# A helical minibinder against 3-hydroxyacyl-CoA dehydrogenase

The surface this binder covers is mostly the face of a β-sheet, where small alanine and serine side chains lie among histidines and charged residues. The target is a 3-hydroxyacyl-CoA dehydrogenase from Actinomycetota, possibly just one domain of it. All structures and binding outcomes here come from computational prediction, not from measurement.

Target sequence: MTPTRHRASPFHDNVVPLRLPAPLTAVQGTLALDLQPRLDPPAVAGPDLRRRRDVERWAHRFAQAAVEIVGGDRPASQLLRWTSREVQQDLERRAMLVARAGGHNPGVARVQPVRPRVRSVHSCFTAPDVAEVSVHVRYGQRSRAVAARFERRGGRWLCTALEFA

Starting binder, 86 residues: SREEFRRVLKDQLIKLLAPLILYKKTKYESAKEFARQFAREMYRIFSSDDDGSDPEDVERLERILEALKNGNFEEAKRLIREFLSQ

The predicted pose of the binder on its target:
């Protein structure tokens, strides 16, 4: 299992405390229909299906980190190696704007607003090494979407476009 | 059940909105292609009519998918937002 585990991913450190199962949990409520077996068991389990699962697992972790960065719960530097320069600058700007709008209350408990939670991910490959991804994020009862483009570079997925909807 | 069908449909429509917004801001062809592929997958799943479906929700989905098929992406976004706001 484990192609993602032998790499120096920022999420290995973040995941260690809680072992896992975010990917499985993240797909339950929405992907019940996506679990319809599109599976042609023998011939379909080729590289394309594996790549889609890999990018969706990564995108789930990436999107969770990104929304935590914007909300101030995670430093933007954790995604520095996984984002293009433009995406990284955009994350930093968004985090700064949210921090200023959220006030600050030094000395006052930080009432975290509702923590964001990635609920589901959908992806498609528009070129062999380019995946477009859409993510549903819940903030309590409210929902937002995130669009991201990932390009495969040297065994990792680099986010080269990111938009919060 | 109808409630679960609608909840899953709303989840998918929320995600479909994102590439349409990205396309408007960036004009990336890959975002347009993603939206079309996503819509075809939704149509296949939700039109298979597995049960619990609500004909009004399916009709609204068909209008959204027709707009996407015809390249009317701003109309598709408007229809999606109408669905989500009910």
């Amino acid at each position: 299992m484990t192609p993602t585990r032998h790499r120096a991913s920022p999420f290995h450190d973040n995941v260690v405390p809680l072992r896992l199962p975010a990917p499985l949990t993240a797909v339950q409520g929405t992907l019940a229909l996506d679990l319809q077996p599109r599976l042609d068991p023998p011939a379909v389990a080729g590289p394309d299906l594996r790549r889609r699962r890999d990018v969706e697992r990564w995108a789930h972790r990436f999107a969770q980190a990104a929304v935590e960065i914007v909300g101030g719960d995670r430093p933007a530097s954790q995604l520095l190696r996984w984002t293009s320069r433009e995406v990284q600058q955009d994350l930093e700007r968004r985090a700064m704007l949210v921090a200023r709008a959220g006030g600050h209350n030094p000395g006052v408990a930080r009432v975290q607003p509702v923590r964001p939670r990635v609920r589901s991910v959908h992806s498609c490959f528009t070129a062999p090494d380019v995946a477009e991804v859409s993510v549903h994020v819940r903030y309590g009862q409210r929902s937002r979407a995130v669009a991201a483009r990932f390009e495969r570079r040297g065994g990792r997925w680099l986010c080269t476009a990111l938009e919060f909807a | 059940s109808r409630e679960e069908f609608r909840r899953v449909l709303k989840d998918q429509l929320i995600k479909l909105l994102a590439p349409l917004i990205l396309y408007k801001k960036t004009k990336y062809e890959s975002a347009k292609e993603f939206a079309r592929q996503f819509a075809r997958e939704m149509y296949r799943i939700f039109s298979s009519d597995d049960d619990g479906s609500d004909p009004e929700d399916v009709e609204r989905l068909e209008r959204i998918l027709e707009a996407l098929k015809n390249g009317n992406f701003e109309e598709a976004k408007r229809l999606i937002r109408e669905f989500l706001s009910q």

The binder's first helix crosses target H136, S134 and A147 toward E163, while its second lies over target H122, C124 and E132. Each variant is made from, and compared with, the incumbent, the best design so far. Edits always refer to the binder.

## 1. I14->L and F38->A

Predicted binding is essentially unchanged. In a different pose, L14 keeps isoleucine's contacts with target H136 and A145 and adds S143 and R144. On the second helix, A38 loses the contact that phenylalanine made with target H122. Either both changes matter little or they offset each other. The starting design remains the incumbent.

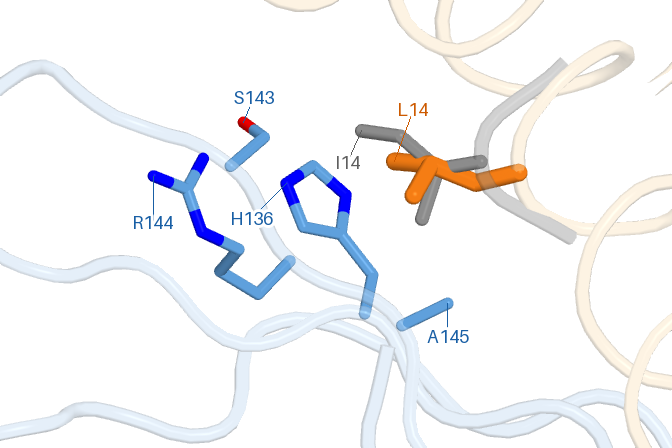
I14->L beside target H136, S143, R144 and A145, with the old side chain gray, the new one orange and target residues blue. Only one of the repeated predictions is pictured each time, with dashes for its possible hydrogen bonds; a bond that most other predictions lack is treated as absent in the text.

## 2. K15->Y and L22->I

This variant is predicted to bind far worse, and cannot be placed reliably on the target. In the incumbent, K15 lies along target H122, S134 and H136 and hydrogen-bonds to S120, while L22 rests on target A147. A rigid aromatic ring may fit poorly where a flexible lysine ran, though the paired edits leave the cause open. Both are dropped.

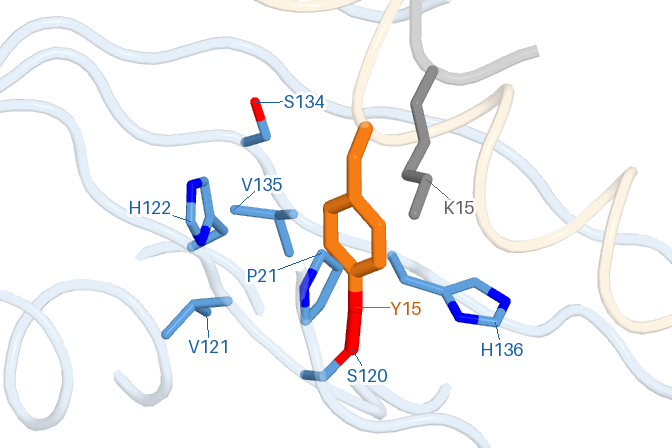
K15->Y with target S120, H122, S134 and H136.

## 3. Y28->K and E41->F

The modelled interface improves. F41, on the second helix, exchanges glutamate's hydrogen bond to target H122 for packing against that ring. In the loop, K28 gives up tyrosine's contacts with target R149 and A161 and brings a positive charge near R149, hardly an obvious gain. The pose also shifts, loosening binder S30 from target T126 and E132. Neither edit can take the credit alone, and both enter the new incumbent.

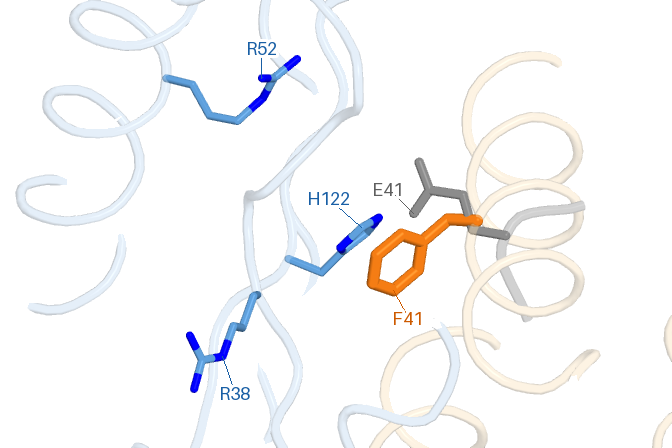
E41->F with target R38, R52 and H122.

## 4. E4->K and F34->L

The modelled interaction gets much weaker, and no dependable pose emerges. E4, early in the first helix, has no lasting target contact. F34, by contrast, spreads from the second helix over target H122, C124, E132, V133 and S134. Losing that broad, flat ring is the likelier cause, since leucine would cover less of the sheet. The incumbent stands.

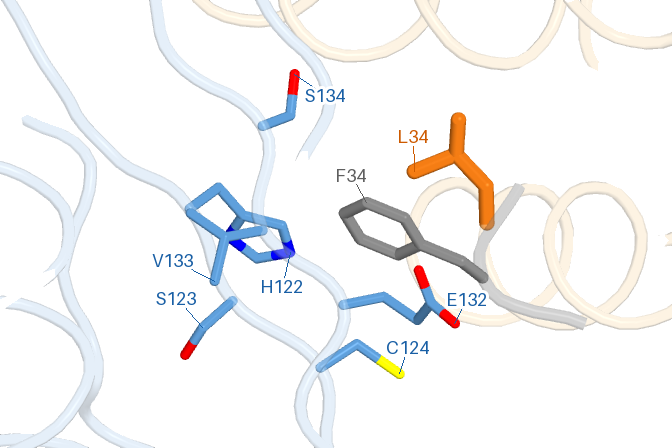
F34->L, overlaid on the earlier pose, with target H122, C124, E132, V133 and S134.

## 5. Q12->Y and K15->M

Together these edits are computed to be favorable, and the binder takes a different pose. M15 loses lysine's hydrogen bond to target S120 but keeps the packing against H122, S134 and H136, along with the backbone hydrogen bond to S134. Methionine plausibly offers similar reach and flexibility with no charge to bury. Y12 only grazes target L24 and H122, where glutamine had no steady partner. Their shares cannot be separated, and both are carried forward.

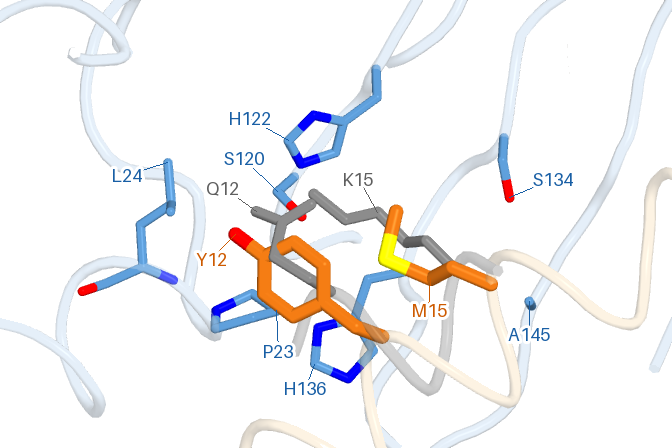
K15->M and Q12->Y with target L24, S120, H122, S134 and H136.

## 6. Y12->D and F38->L

Predicted binding falls sharply. D12 loses tyrosine's light touch on the target, while L38 still meets target H122. The first helix resettles, with binder I14, A18 and P19 leaving target A165, A145 and A147 respectively as other contacts form. Since position 38 accepted alanine in variant 1, suspicion leans toward the aspartate, a charged residue and a poor helix former. The contacts do not settle it, and neither edit is kept.

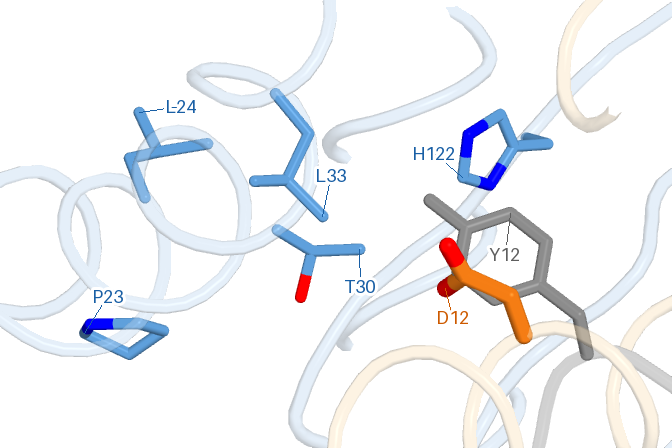
Y12->D with target P23, L24, L33 and H122.

## 7. E33->N

The modelled interaction holds steady. E33, on the second helix, just brushes target T126, and asparagine makes no persistent contact. This looks like a peripheral position whose charge matters little. The incumbent keeps E33.

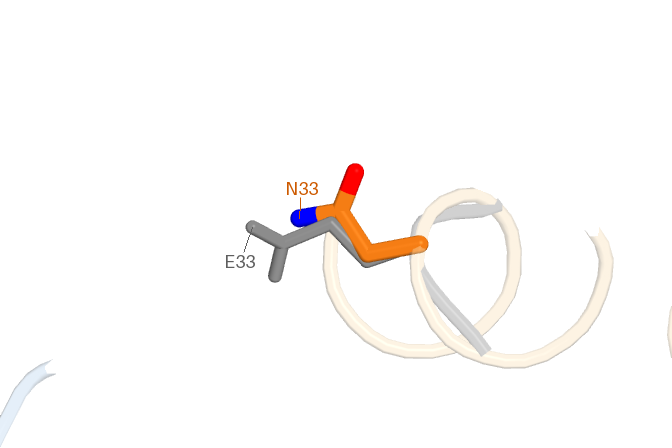
E33->N, with no target residue near enough to be drawn.

## 8. S30->Y

With this edit the modelled interface deteriorates. Serine, near the start of the second helix, fits against target T126 and E132 and hydrogen-bonds to the latter. Tyrosine touches E132 and R149 but loses both that bond and T126. Far away, binder D11 switches its hydrogen bonding from target S143 to S120 and H136, suggesting that the bulky ring displaces the whole binder. Serine stays.

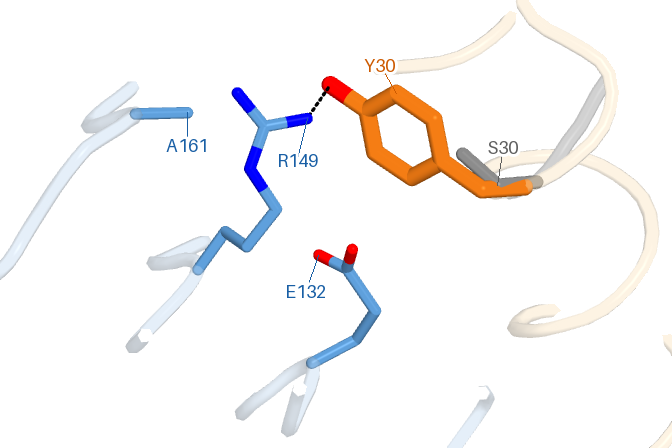
S30->Y with target E132, R149 and A161.

## 9. A31->T

The variant is predicted to bind better. Alanine on the second helix scarcely reaches target E132, whereas threonine both lies against it and donates a hydrogen bond. A small hydroxyl-bearing side chain seems well matched to this carboxylate. As the pose shifts, binder T26 gains contact with target R149, while binder S30 gives up its own bond to E132, and M15 and P19 lose target H122 and A147 respectively. This becomes the incumbent.

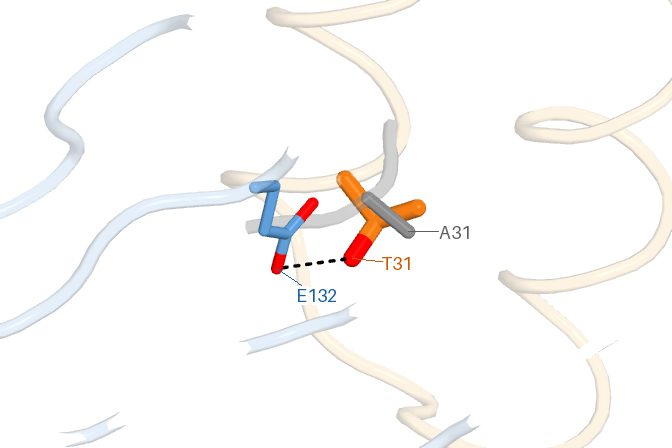
A31->T with target E132.

## 10. E4->K

Alone, this charge reversal leaves predicted binding about where it was. Neither side chain engages the target steadily. Although the background has changed, this strengthens the inference that F34->L caused the loss in variant 4. The edit is not retained.

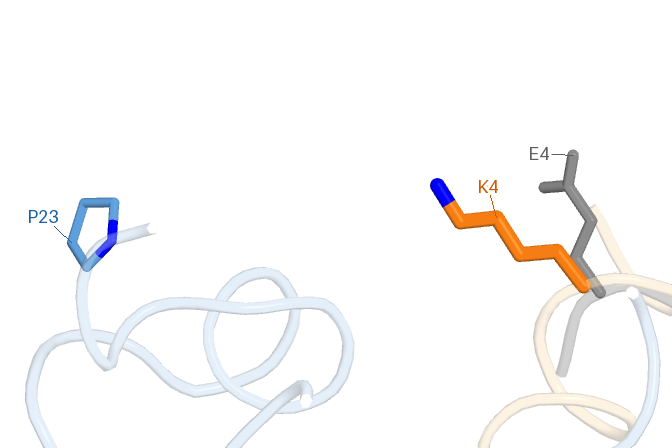
E4->K with target P23.

## 11. L22->I and F41->A

The pair is computed to be neutral. I22 covers the same patch that leucine now occupies: target A147, A148, A161, L162 and E163. That tolerance points toward K15->Y as the trouble in variant 2. A41 abandons phenylalanine's contacts with target L35, L39 and H122 at no evident net cost, perhaps helped by the return of the bond from binder S30 to target E132. The incumbent is unchanged.

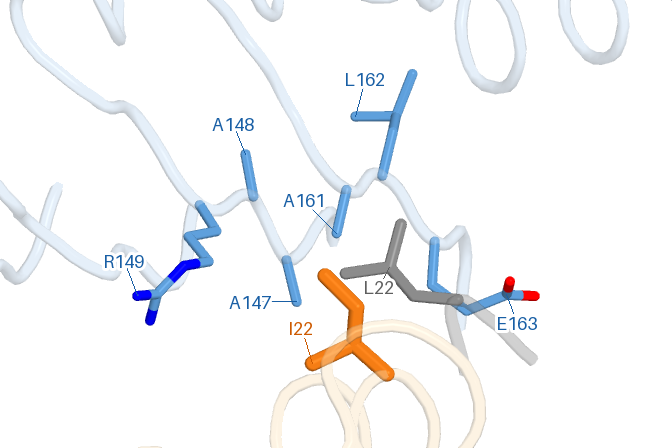
L22->I with target A147, A148, A161, L162 and E163.

## 12. P19->D

This substitution is computed to be strongly unfavorable. Proline, within the first helix, sits against target S134, and aspartate hydrogen-bonds to that serine instead. However, binder T26 loses target R149 and binder F34 loses H122, despite gains by M15 and S30. One hydrogen bond may not repay the cost of burying a carboxylate, and removing proline may also alter the helix's shape. P19 is kept.

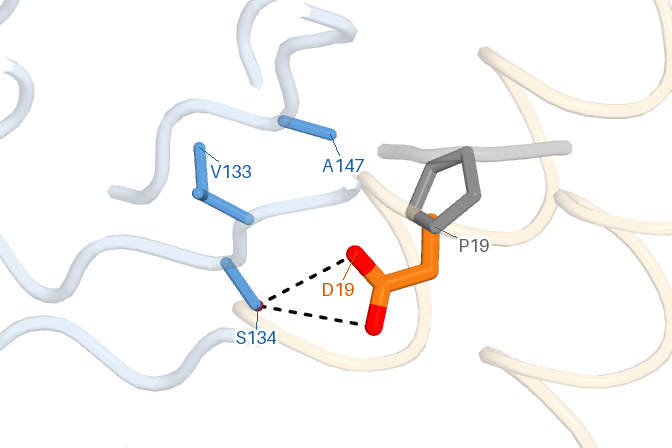
P19->D with target V133, S134 and A147.

## 13. I14->V

The model predicts much the same binding. The shorter valine retains target R144 and A145 and lets go of S143, so isoleucine's extra reach appears dispensable. The incumbent carries on with I14.

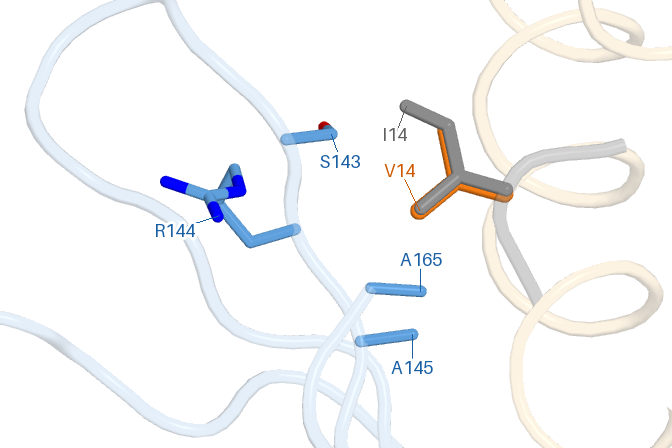
I14->V with target S143, R144, A145 and A165.

## 14. T31->V and L61->V

Here the modelled interaction gets weaker. Valine resembles threonine in shape but has no hydroxyl, and V31 loses the hydrogen bond to target E132, barely reaching it. Binder S30 resumes its bond to E132, while T26 loses target R149. Position 61, on the third helix, has no steady target contact in either form. The lost hydroxyl fits the lesson of variant 9, though an effect of V61 on the fold cannot be excluded. Both edits are set aside.

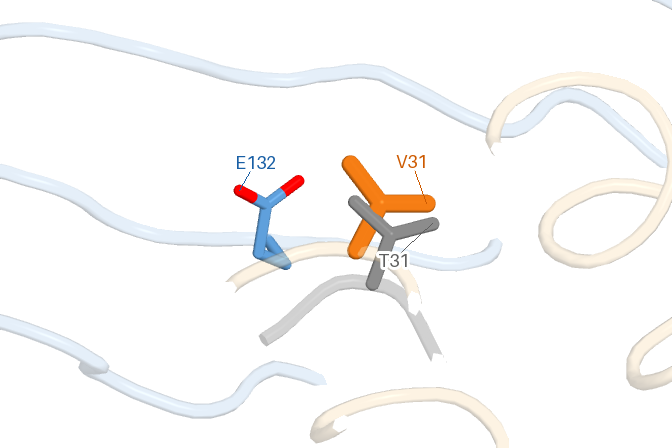
T31->V with target E132.

## 15. I14->L and F41->E

No clear change is predicted. L14 touches only target S143, losing R144 and A145, and E41 forfeits the contacts with target L35, L39 and H122. Gains elsewhere, including binder M15 against target V135 and P19 against A147, may compensate. As in variant 11, the ring at 41 seems optional, which cautions against crediting it for variant 3. The incumbent remains.

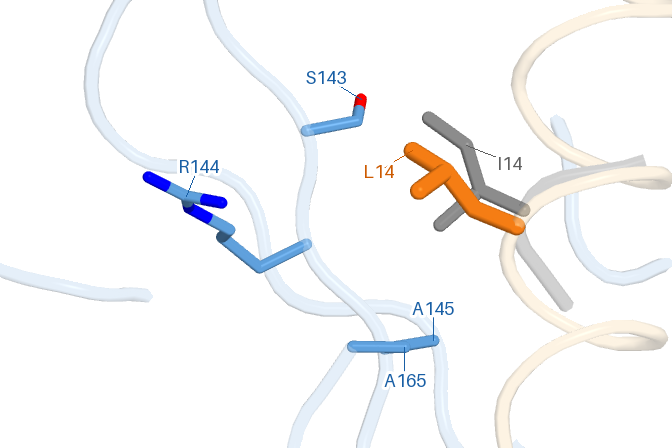
I14->L with target S143, R144, A145 and A165.

## What this target wants from a binder

The best design is variant 9, carrying Q12->Y, K15->M, Y28->K, A31->T and E41->F. It is predicted to bind far better than the start, with a confidently modelled interface.

Final binder: SREEFRRVLKDYLIMLLAPLILYKKTKKESTKEFARQFARFMYRIFSSDDDGSDPEDVERLERILEALKNGNFEEAKRLIREFLSQ

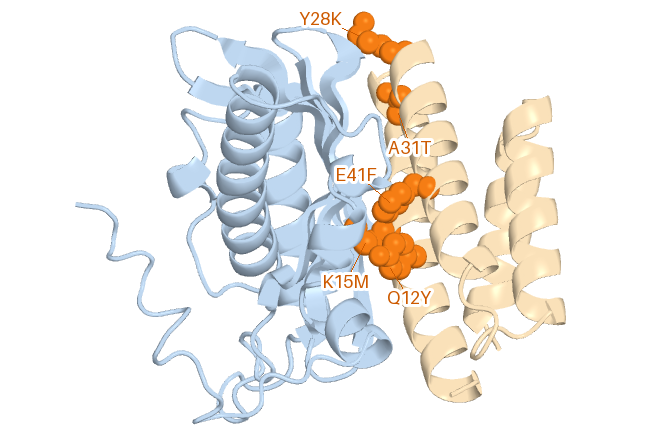
The final complex, with the target pale blue, the binder pale orange and side chains that differ from the start as orange spheres.

The predictions favor nonpolar side chains across the middle of the sheet: a broad aromatic at binder 34 over target H122, C124 and S134, a flexible methionine at 15 against target S134 and H136, proline at 19, and leucine or isoleucine at 22 over target A147. Target E132 appears best served by small hydroxyl-bearing residues, the binder's S30 and T31. At the edges, binder D11 forms a salt bridge with target R138, and binder K25 with target D90 and E163, although no variant tests those pairings.

Positions 4 and 33 look permissive, 14 accepts several aliphatic residues, and the ring at 41 appears replaceable. The predictions argue against aspartate at 19 and tyrosine at 30. Less certainly, because these came in paired edits, they also disfavor aspartate at 12, tyrosine at 15, valine at 31 and leucine at 34.